Client: The target is the TY-Chap central domain-containing protein from unclassified Actinomycetes: MTLIPNLVEQIPGRVLELGVEELRESLREILFNLDSAVEDLADGTMRIAYNNTAVFVDVGAQALGESIVRTLVTIASPVLREVVISSPLCEWIATNGWRYVFGHVTLDAFMGIGEIEFQHRLLGEHLEADEFEASVLAVVGTADQLVETLQARFGGLRYTD

The starting minibinder is: MEVSPAVLYKLRKKFREGAREILAQGGSEEELAEKVVELVEELADREYQEEVLRQAEEIQNNGVFKRALEILRERLAQ

This is the structural model for those sequences.
């Protein structure tokens, strides 16, 4: 038996637009198996609705250095919108928002009004289906639990309100 | 009228990202409004663009989105 060379391909510094679309289609198949009602938005984002929230999957190219471009998969679920920024909220985010096995809580404040979401990012090259699926479920499940907990304490509106 | 919450969510998210860049470079309310229009055109088919922006303006209730709606209506009238 002859040794078969490693077929893993490295693509540093290449244009990834075709690779992004191919990955997006592969991930869509995984999402469809999770929920056949997966929705495609006009910008290529994929979405599954779930209880008090939804999970959004974005696939794109990300520069990581001068000559290195990688495919990045961003998995995000909204938690609350129109949240008033307060010291207790900021303290909660700072002390609790990063302690999850998958993902983290973000607070994106603009003009004193905040949006809270739960987000996780993966490199797309060599991404395994099991890792992606587990990440999607962890993100949407965590966000769904946080909606009630954080709304009760800090107010704001749910994704669908 | 069927404006998806997903489209409105993406519009808000993309706008906040773009607005920070514009403001960091000394951008104006008009430039912010043009960014909103650009995003609506990216996120919605032409026949739904006005309704998407109208609902976004109703929720945001600020001058940037109000100006964006005026710009979009002018463009659609062409």
């Amino acid at each position: 038996m002859t040794l078969i060379p490693n077929l893993v391909e490295q693509i540093p510094g290449r244009v990834l637009e075709l690779g992004v679309e191919e990955l997006r289609e592969s991930l869509r198949e995984i999402l469809f198996n999770l929920d056949s009602a997966v929705e495609d938005l006009a910008d290529g984002t994929m979405r599954i609705a779930y209880n008090n929230t939804a999970v959004f999957v974005d696939v794109g190219a990300q520069a990581l250095g001068e000559s290195i471009v990688r495919t990045l998969v961003t998995i995000a679920s909204p938690v609350l919108r129109e949240v008033v920024i307060s010291s207790p909220l900021c303290e909660w985010i700072a002390t609790n928002g990063w302690r999850y096995v998958f993902g983290h809580v973000t607070l994106d404040a603009f003009m004193g009004i905040g949006e809270i979401e739960f987000q996780h990012r993966l490199l797309g090259e060599h991404l395994e289906a099991d890792e992606f699926e587990a990440s999607v479920l962890a993100v949407v499940g965590t966000a769904d639990q946080l909606v009630e907990t954080l709304q009760a304490r800090f107010g704001g509106l749910r994704y669908t309100d | 009228m069927e404006v998806s919450p997903a489209v409105l969510y993406k519009l808000r998210k993309k706008f906040r990202e773009g607005a920070r860049e514009i403001l960091a470079q000394g951008g104006s309310e008009e430039e912010l409004a043009e960014k909103v229009v650009e995003l609506v055109e990216e996120l919605a088919d032409r026949e739904y663009q006005e309704e998407v922006l109208r609902q976004a303006e109703e929720i945001q209730n600020n001058g940037v989105f109000k100006r964006a709606l005026e710009i979009l209506r002018e463009r659609l009238a062409q």

Consultant: Every structure and binding effect here comes from computation, with no measurement behind it.

Client: Round one changes the binder's alanine 6 to arginine, arginine 20 to tyrosine and leucine 23 to alanine. On the target, Ala6 touches Leu41, Arg47, Phe56 and Tyr159, Arg20 bonds to Asp108 and Ala109, and Leu23 meets Phe110. Does this strengthen the hold?

Consultant: No, predicted binding gets far weaker, with no dependable pose. Arginine may crowd Ala6's niche and repel target Arg47, though all three swaps could contribute.

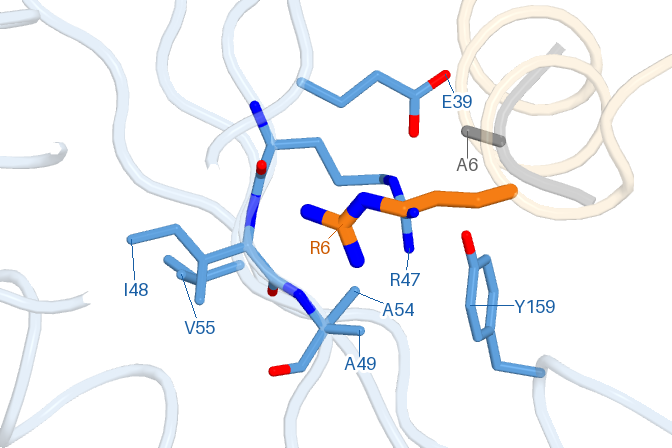
Alanine 6 to arginine, overlaid near target Arg47 and Tyr159, with the old side chain gray, the new orange and target residues blue. Only one of the repeated predictions is pictured each time, with dashes for its possible hydrogen bonds; the text follows the consensus of the predictions, so the two can differ.

Client: Do serine 4 to threonine, phenylalanine 15 to glutamine and arginine 20 to valine reduce affinity? Ser4 grazes target Glu39, Phe15 grazes target Phe110, and Arg20 pairs with target Asp108.

Consultant: Yes, predicted affinity drops sharply, and the binder's placement becomes uncertain. Valine cannot form a salt bridge, and losing Phe15 might loosen the binder's fold.

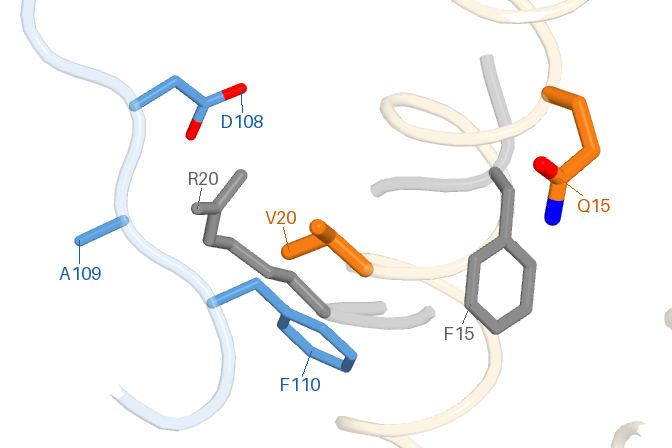
Arginine 20 to valine and phenylalanine 15 to glutamine, overlaid near target Asp108 and Phe110.

Client: Now come alanine 6 to serine, lysine 10 to arginine and alanine 24 to glutamate. Ala6 sits beside target Arg47, Lys10 pairs with target Asp43 and Asp58, and Ala24 has no steady partner. Does this variant retain less affinity?

Consultant: No, it is predicted to retain about the same, so the starting design remains the running best. Ser6 hydrogen-bonds to target Arg47 and Tyr159, Arg10 reproduces lysine's contacts, and Glu24 stays unengaged. Keeping position 6 small and position 10 positive probably preserves the fit.

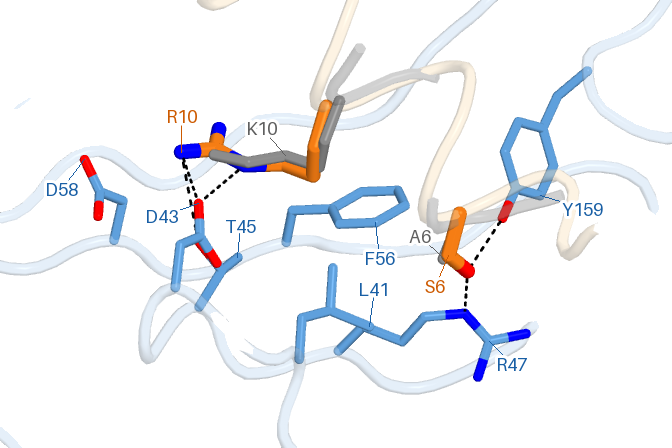
Lysine 10 to arginine and alanine 6 to serine, with target Asp43, Arg47 and Asp58.

Client: Do tyrosine 9 to leucine, arginine 16 to glutamine and leucine 43 to arginine improve recognition? On the target, Tyr9 lies against Phe56, Pro78 and Tyr159 and hydrogen-bonds to Glu117, Arg16 bridges Asp108 and Glu115, and Leu43 touches Asp43.

Consultant: No, modelled recognition worsens greatly, leaving no reliable pose. Losing both an aromatic anchor and a charge that serves two acids is a plausible cause.

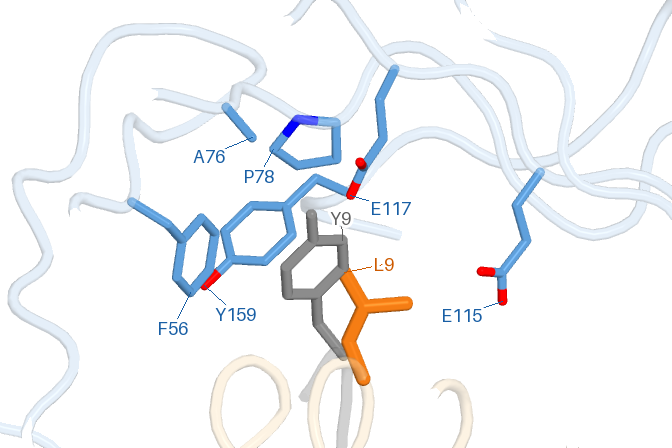
Tyrosine 9 to leucine, with target Phe56, Pro78 and Glu117.

Client: Were the binder to carry arginine 12 to leucine, lysine 13 to leucine and arginine 20 to threonine, how would it fare? The old residues pair with target Glu115, Glu117 and Asp108, respectively.

Consultant: Likely far worse than the running best, and no convincing complex emerges. Three positive charges vanish opposite an acidic surface, which probably costs too much together.

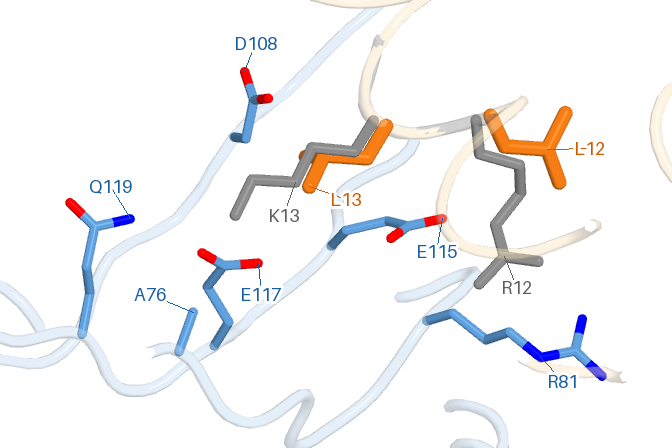
Arginine 12 and lysine 13 to leucine, overlaid near target Glu115 and Glu117.

Client: Is binding tighter or looser with proline 5 to lysine, alanine 6 to serine and leucine 43 to asparagine? Pro5 and Ala6 both touch target Tyr159, and binder Leu43 rests on target Asp43.

Consultant: Looser, by prediction. Lys5 reaches the backbone of target Thr160 and Asp161, Ser6 again bonds to target Arg47, and Asn43 loses contact. Serine was tolerated earlier, so lost packing at position 5 or 43 is more suspect.

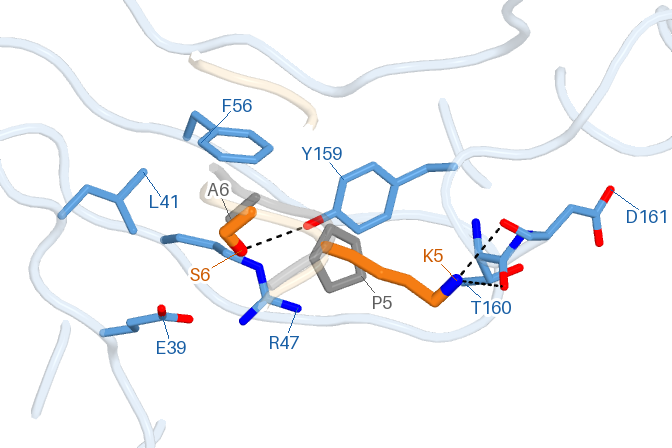
Alanine 6 to serine and proline 5 to lysine, with target Arg47, Tyr159 and Thr160.

Client: Do lysine 10 to arginine, isoleucine 59 to leucine and glutamine 60 to tyrosine strengthen the hold? Lys10 bridges target Asp43 and Asp58, Ile59 skims target Arg81 and Glu82, and Gln60 has no lasting contact.

Consultant: Yes, predicted binding strengthens, and this becomes the running best. Arg10 keeps lysine's partners, Leu59 settles against target Glu82, Tyr60 brushes target Glu115, and binder Phe15 now packs against target Phe110. The extra packing may explain the gain, but no swap is isolated.

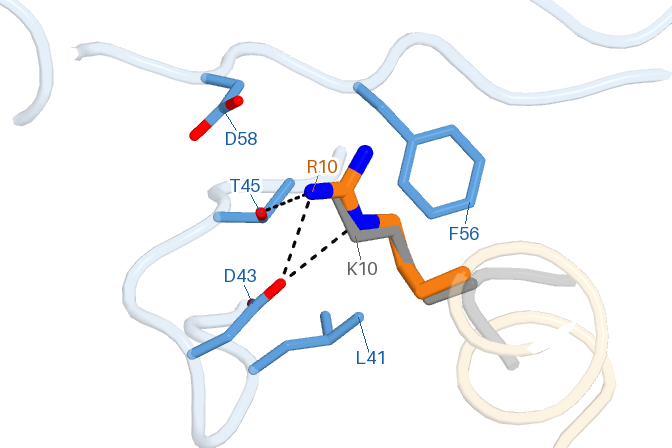
Lysine 10 to arginine, with target Asp43, Thr45 and Asp58.

Client: Do tyrosine 9 to methionine, arginine 10 to methionine and arginine 12 to asparagine reduce affinity? The old residues bond to target Glu117, Asp43 and Glu115, respectively, among other contacts.

Consultant: Yes, computed affinity falls steeply, and the pose is unresolved. Methionine can pack, but it presumably cannot replace tyrosine's ring and hydroxyl or arginine's charge.

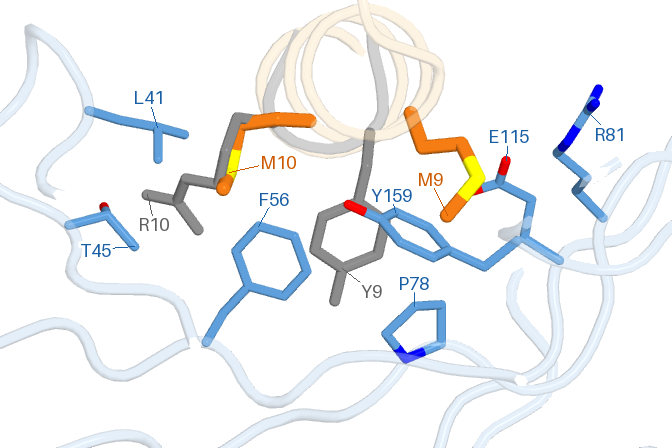
Arginine 10 and tyrosine 9 to methionine, overlaid near target Thr45, Phe56 and Pro78.

Client: Next are serine 4 to asparagine, glutamate 41 to leucine and arginine 67 to leucine. None of these binder residues steadily touches the target. Does the variant retain less affinity?

Consultant: No, it is predicted to hold more, and all three swaps join the running best. Asn4 hydrogen-bonds to target Glu39, while binder Arg20 and Tyr60 gain packing against target Phe110 and Met111, respectively. The new bond may help. Neither leucine engages the target, so contacts cannot explain any part they play.

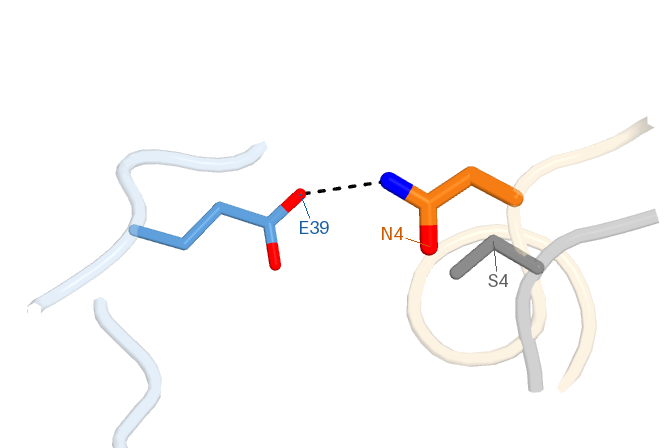
Serine 4 to asparagine, with target Glu39.

Client: Do tyrosine 9 to phenylalanine, arginine 10 to valine and lysine 14 to leucine improve recognition? Tyr9 bonds to target Glu117, while Arg10 and Lys14 both pair with target Asp43.

Consultant: No, predicted recognition is much poorer, without a trustworthy pose. The ring survives, but its hydroxyl and both charges facing target Asp43 disappear, suggesting that nonpolar packing alone is insufficient.

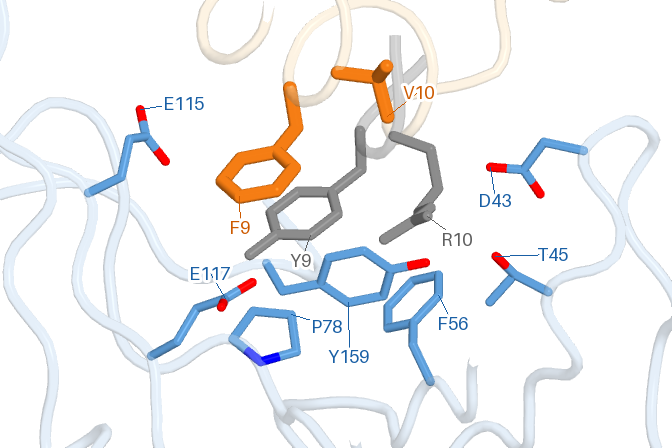
Tyrosine 9 to phenylalanine and arginine 10 to valine, overlaid near target Asp43, Phe56 and Glu117.

Client: How would the binder fare with asparagine 4 to proline, lysine 14 to leucine and arginine 20 to histidine? On the target, Asn4 bonds to Glu39, Lys14 to Asp43, and Arg20 to Asp108 and Ala109.

Consultant: Likely on par with the running best, which stays. Pro4 and His20 lose contact, and Leu14 only grazes target Asp43. Binder Arg10 and Lys13 pick up target Asp58 and Gln119, respectively, perhaps compensating. The lost bonds appear dispensable here, so Arg20's loss alone may not explain the earlier setbacks.

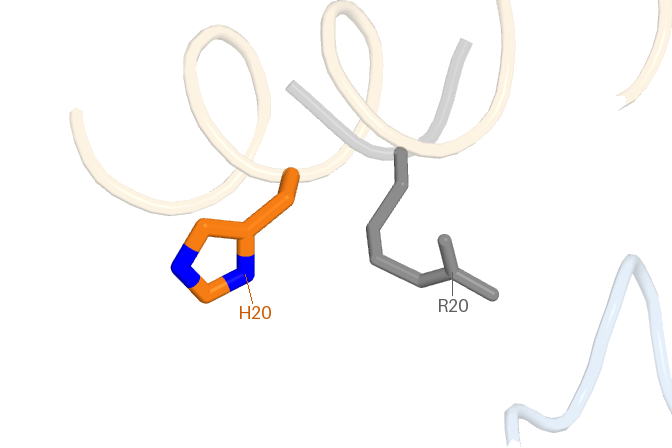
Arginine 20 to histidine, with the old binder overlaid on the new pose and no target residue near enough to draw.

Client: Is binding tighter or looser with tyrosine 9 to tryptophan, arginine 10 to valine and tyrosine 60 to valine? On the target, Tyr9 meets Phe56 and Glu117, Arg10 bonds to Asp43 and Thr45, and Tyr60 now covers Phe110, Met111 and Ile113.

Consultant: Far looser, the prediction says. Trp9 keeps tyrosine's partners and adds target Arg81, but Val10 touches only target Phe56, and Val60 loses target Ile113. The two smaller side chains seem the likelier cause, though tryptophan is not cleared.

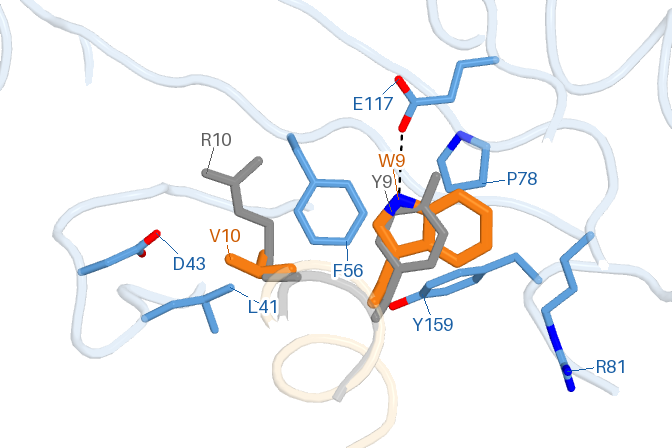
Tyrosine 9 to tryptophan and arginine 10 to valine, with target Asp43, Phe56 and Glu117.

Client: Do arginine 10 to proline, arginine 20 to methionine and asparagine 62 to methionine strengthen the hold? The arginines pair with target Asp43 and Asp108, and Asn62 touches target Met111.

Consultant: No, expected binding gets much weaker, with no settled pose. Two charges go, and proline probably distorts the binder's main contact helix.

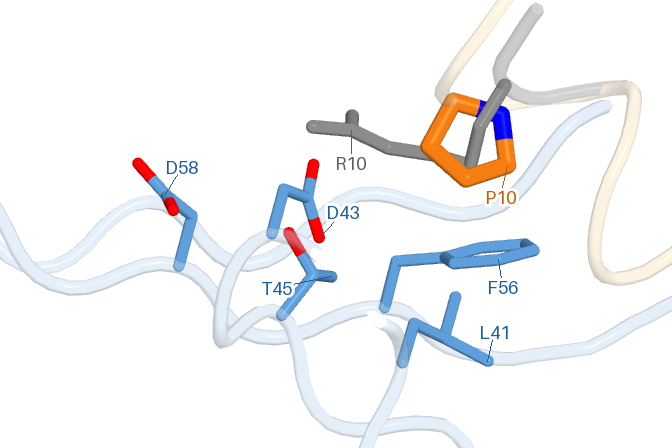
Arginine 10 to proline, with target Asp43, Thr45 and Phe56.

Client: Do proline 5 to leucine, valine 7 to phenylalanine and arginine 16 to histidine reduce affinity? Pro5 and Val7 lightly touch target Tyr159 and Leu41, while Arg16 bridges target Asp108 and Glu115.

Consultant: Yes, predicted affinity drops heavily, and the docking is uncertain. Histidine is shorter and mostly neutral, so it probably cannot hold both acids. The bulkier neighbors at 5 and 7 may also interfere.

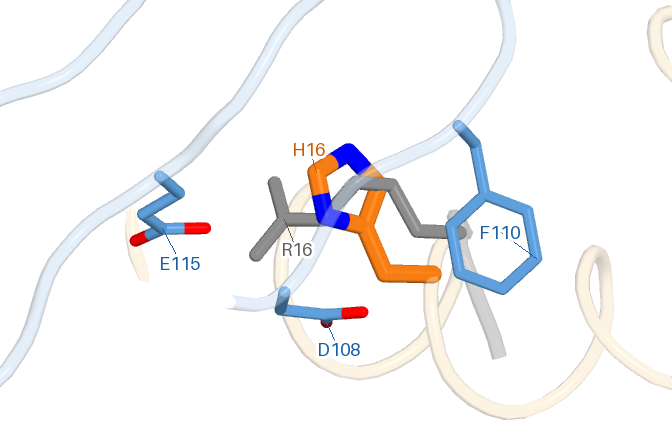
Arginine 16 to histidine, with target Asp108, Phe110 and Glu115.

Client: With asparagine 4 to proline, leucine 23 to isoleucine and tyrosine 60 to phenylalanine, does the binder retain less affinity? Asn4 bonds to target Glu39, Leu23 touches target Phe110, and Tyr60 spans target Phe110, Met111 and Ile113.

Consultant: Yes, far less is predicted. Pro4 loses its bond and Ile23 keeps its contact, but Phe60 merely brushes target Met111. Binder Leu59 also loses its packing, and binder Glu58 approaches the like-charged target Glu82. Pro4 was tolerated before, so I suspect this patch shifts, perhaps for want of tyrosine's hydroxyl.

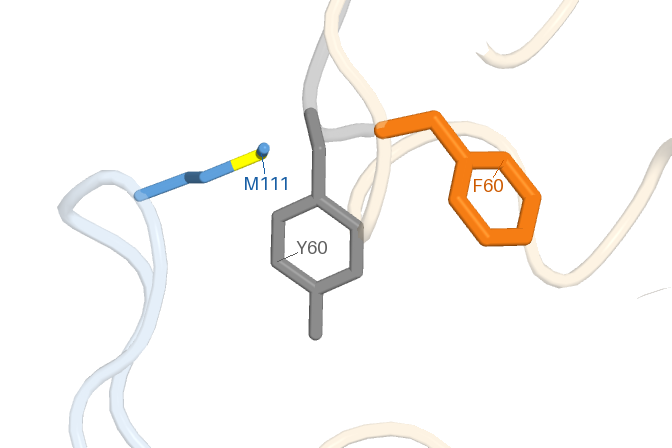
Tyrosine 60 to phenylalanine near target Met111, with the old binder overlaid on the new pose.

Client: Do arginine 10 to isoleucine, arginine 20 to lysine and phenylalanine 65 to isoleucine improve recognition? The arginines pair with target Asp43 and Asp108, and Phe65 lies against target Phe110 and Met111.

Consultant: No, modelled recognition worsens. Lys20 preserves arginine's bonds, but Ile10 offers only packing, against target Leu41, Thr45 and Phe56. Ile65 loses contact, and binder Leu59 and Tyr60 shed packing too. The missing charge at 10 and ring at 65 probably both count.

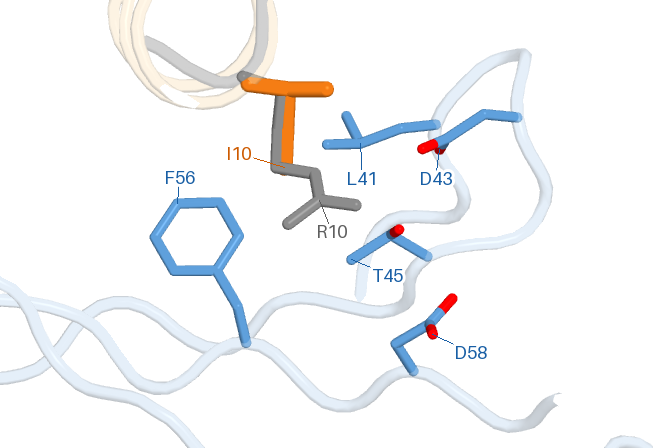
Arginine 10 to isoleucine, with target Leu41, Asp43 and Phe56.

Client: How would arginine 12 to tyrosine, arginine 16 to glutamine and phenylalanine 65 to tryptophan fare? Arg12 sits near the like-charged target Arg81, Arg16 bridges target Asp108 and Glu115, and Phe65 meets target Phe110 and Met111.

Consultant: Likely far worse, with no credible pose. Any relief of repulsion at position 12 seems outweighed. Every variant lacking Arg16 is predicted to bind much more weakly, though each carries other swaps too.

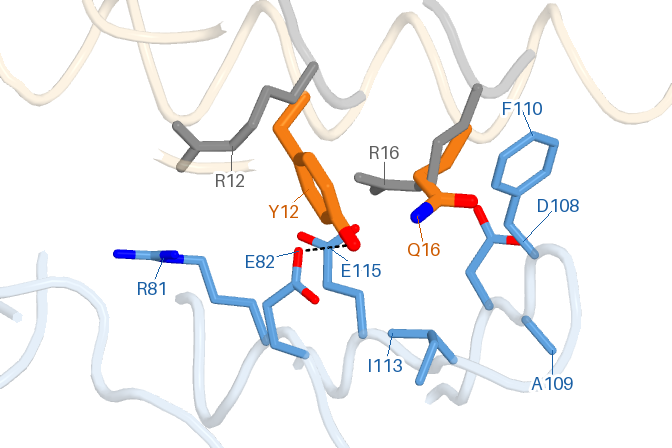
Arginine 16 to glutamine and arginine 12 to tyrosine, with target Arg81, Asp108 and Glu115.

Client: Which design is best overall?

Consultant: The one from round nine, carrying Asn4, Arg10, Leu41, Leu59, Tyr60 and Leu67. Its interface is confidently modelled, and its predicted binding is far better than the starting design's: MEVNPAVLYRLRKKFREGAREILAQGGSEEELAEKVVELVLELADREYQEEVLRQAEELYNNGVFKLALEILRERLAQ

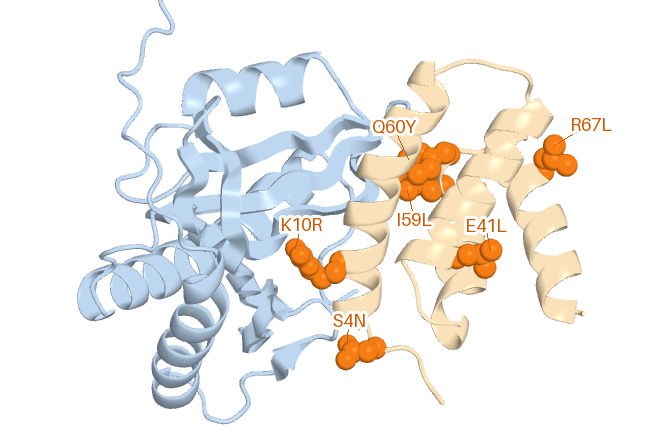
The final complex, with the target pale blue, the binder pale orange and side chains that differ from the start as orange spheres.

Client: What does this target want from a binder?

Consultant: The predictions favor a positively charged helix along the target's acidic residues: arginine or lysine at binder position 10 for Asp43, lysine at 13 for Glu117, and arginine at 16 for Asp108 and Glu115. They favor a small residue at 6, and tyrosine at 9 to lie against target Phe56, Pro78 and Tyr159 while bonding to Glu117. Binder Leu23, Leu59, Tyr60 and Phe65 together cover the nonpolar patch of target Phe110, Met111 and Ile113. Binder positions 4, 14 and 20 look more forgiving.

Avoid neutral residues at 10 or 16, bulk at 6, proline within the contact helix, and trimming the aromatics at 9, 60 or 65. Since the swaps come in threes, each of these preferences is an inference.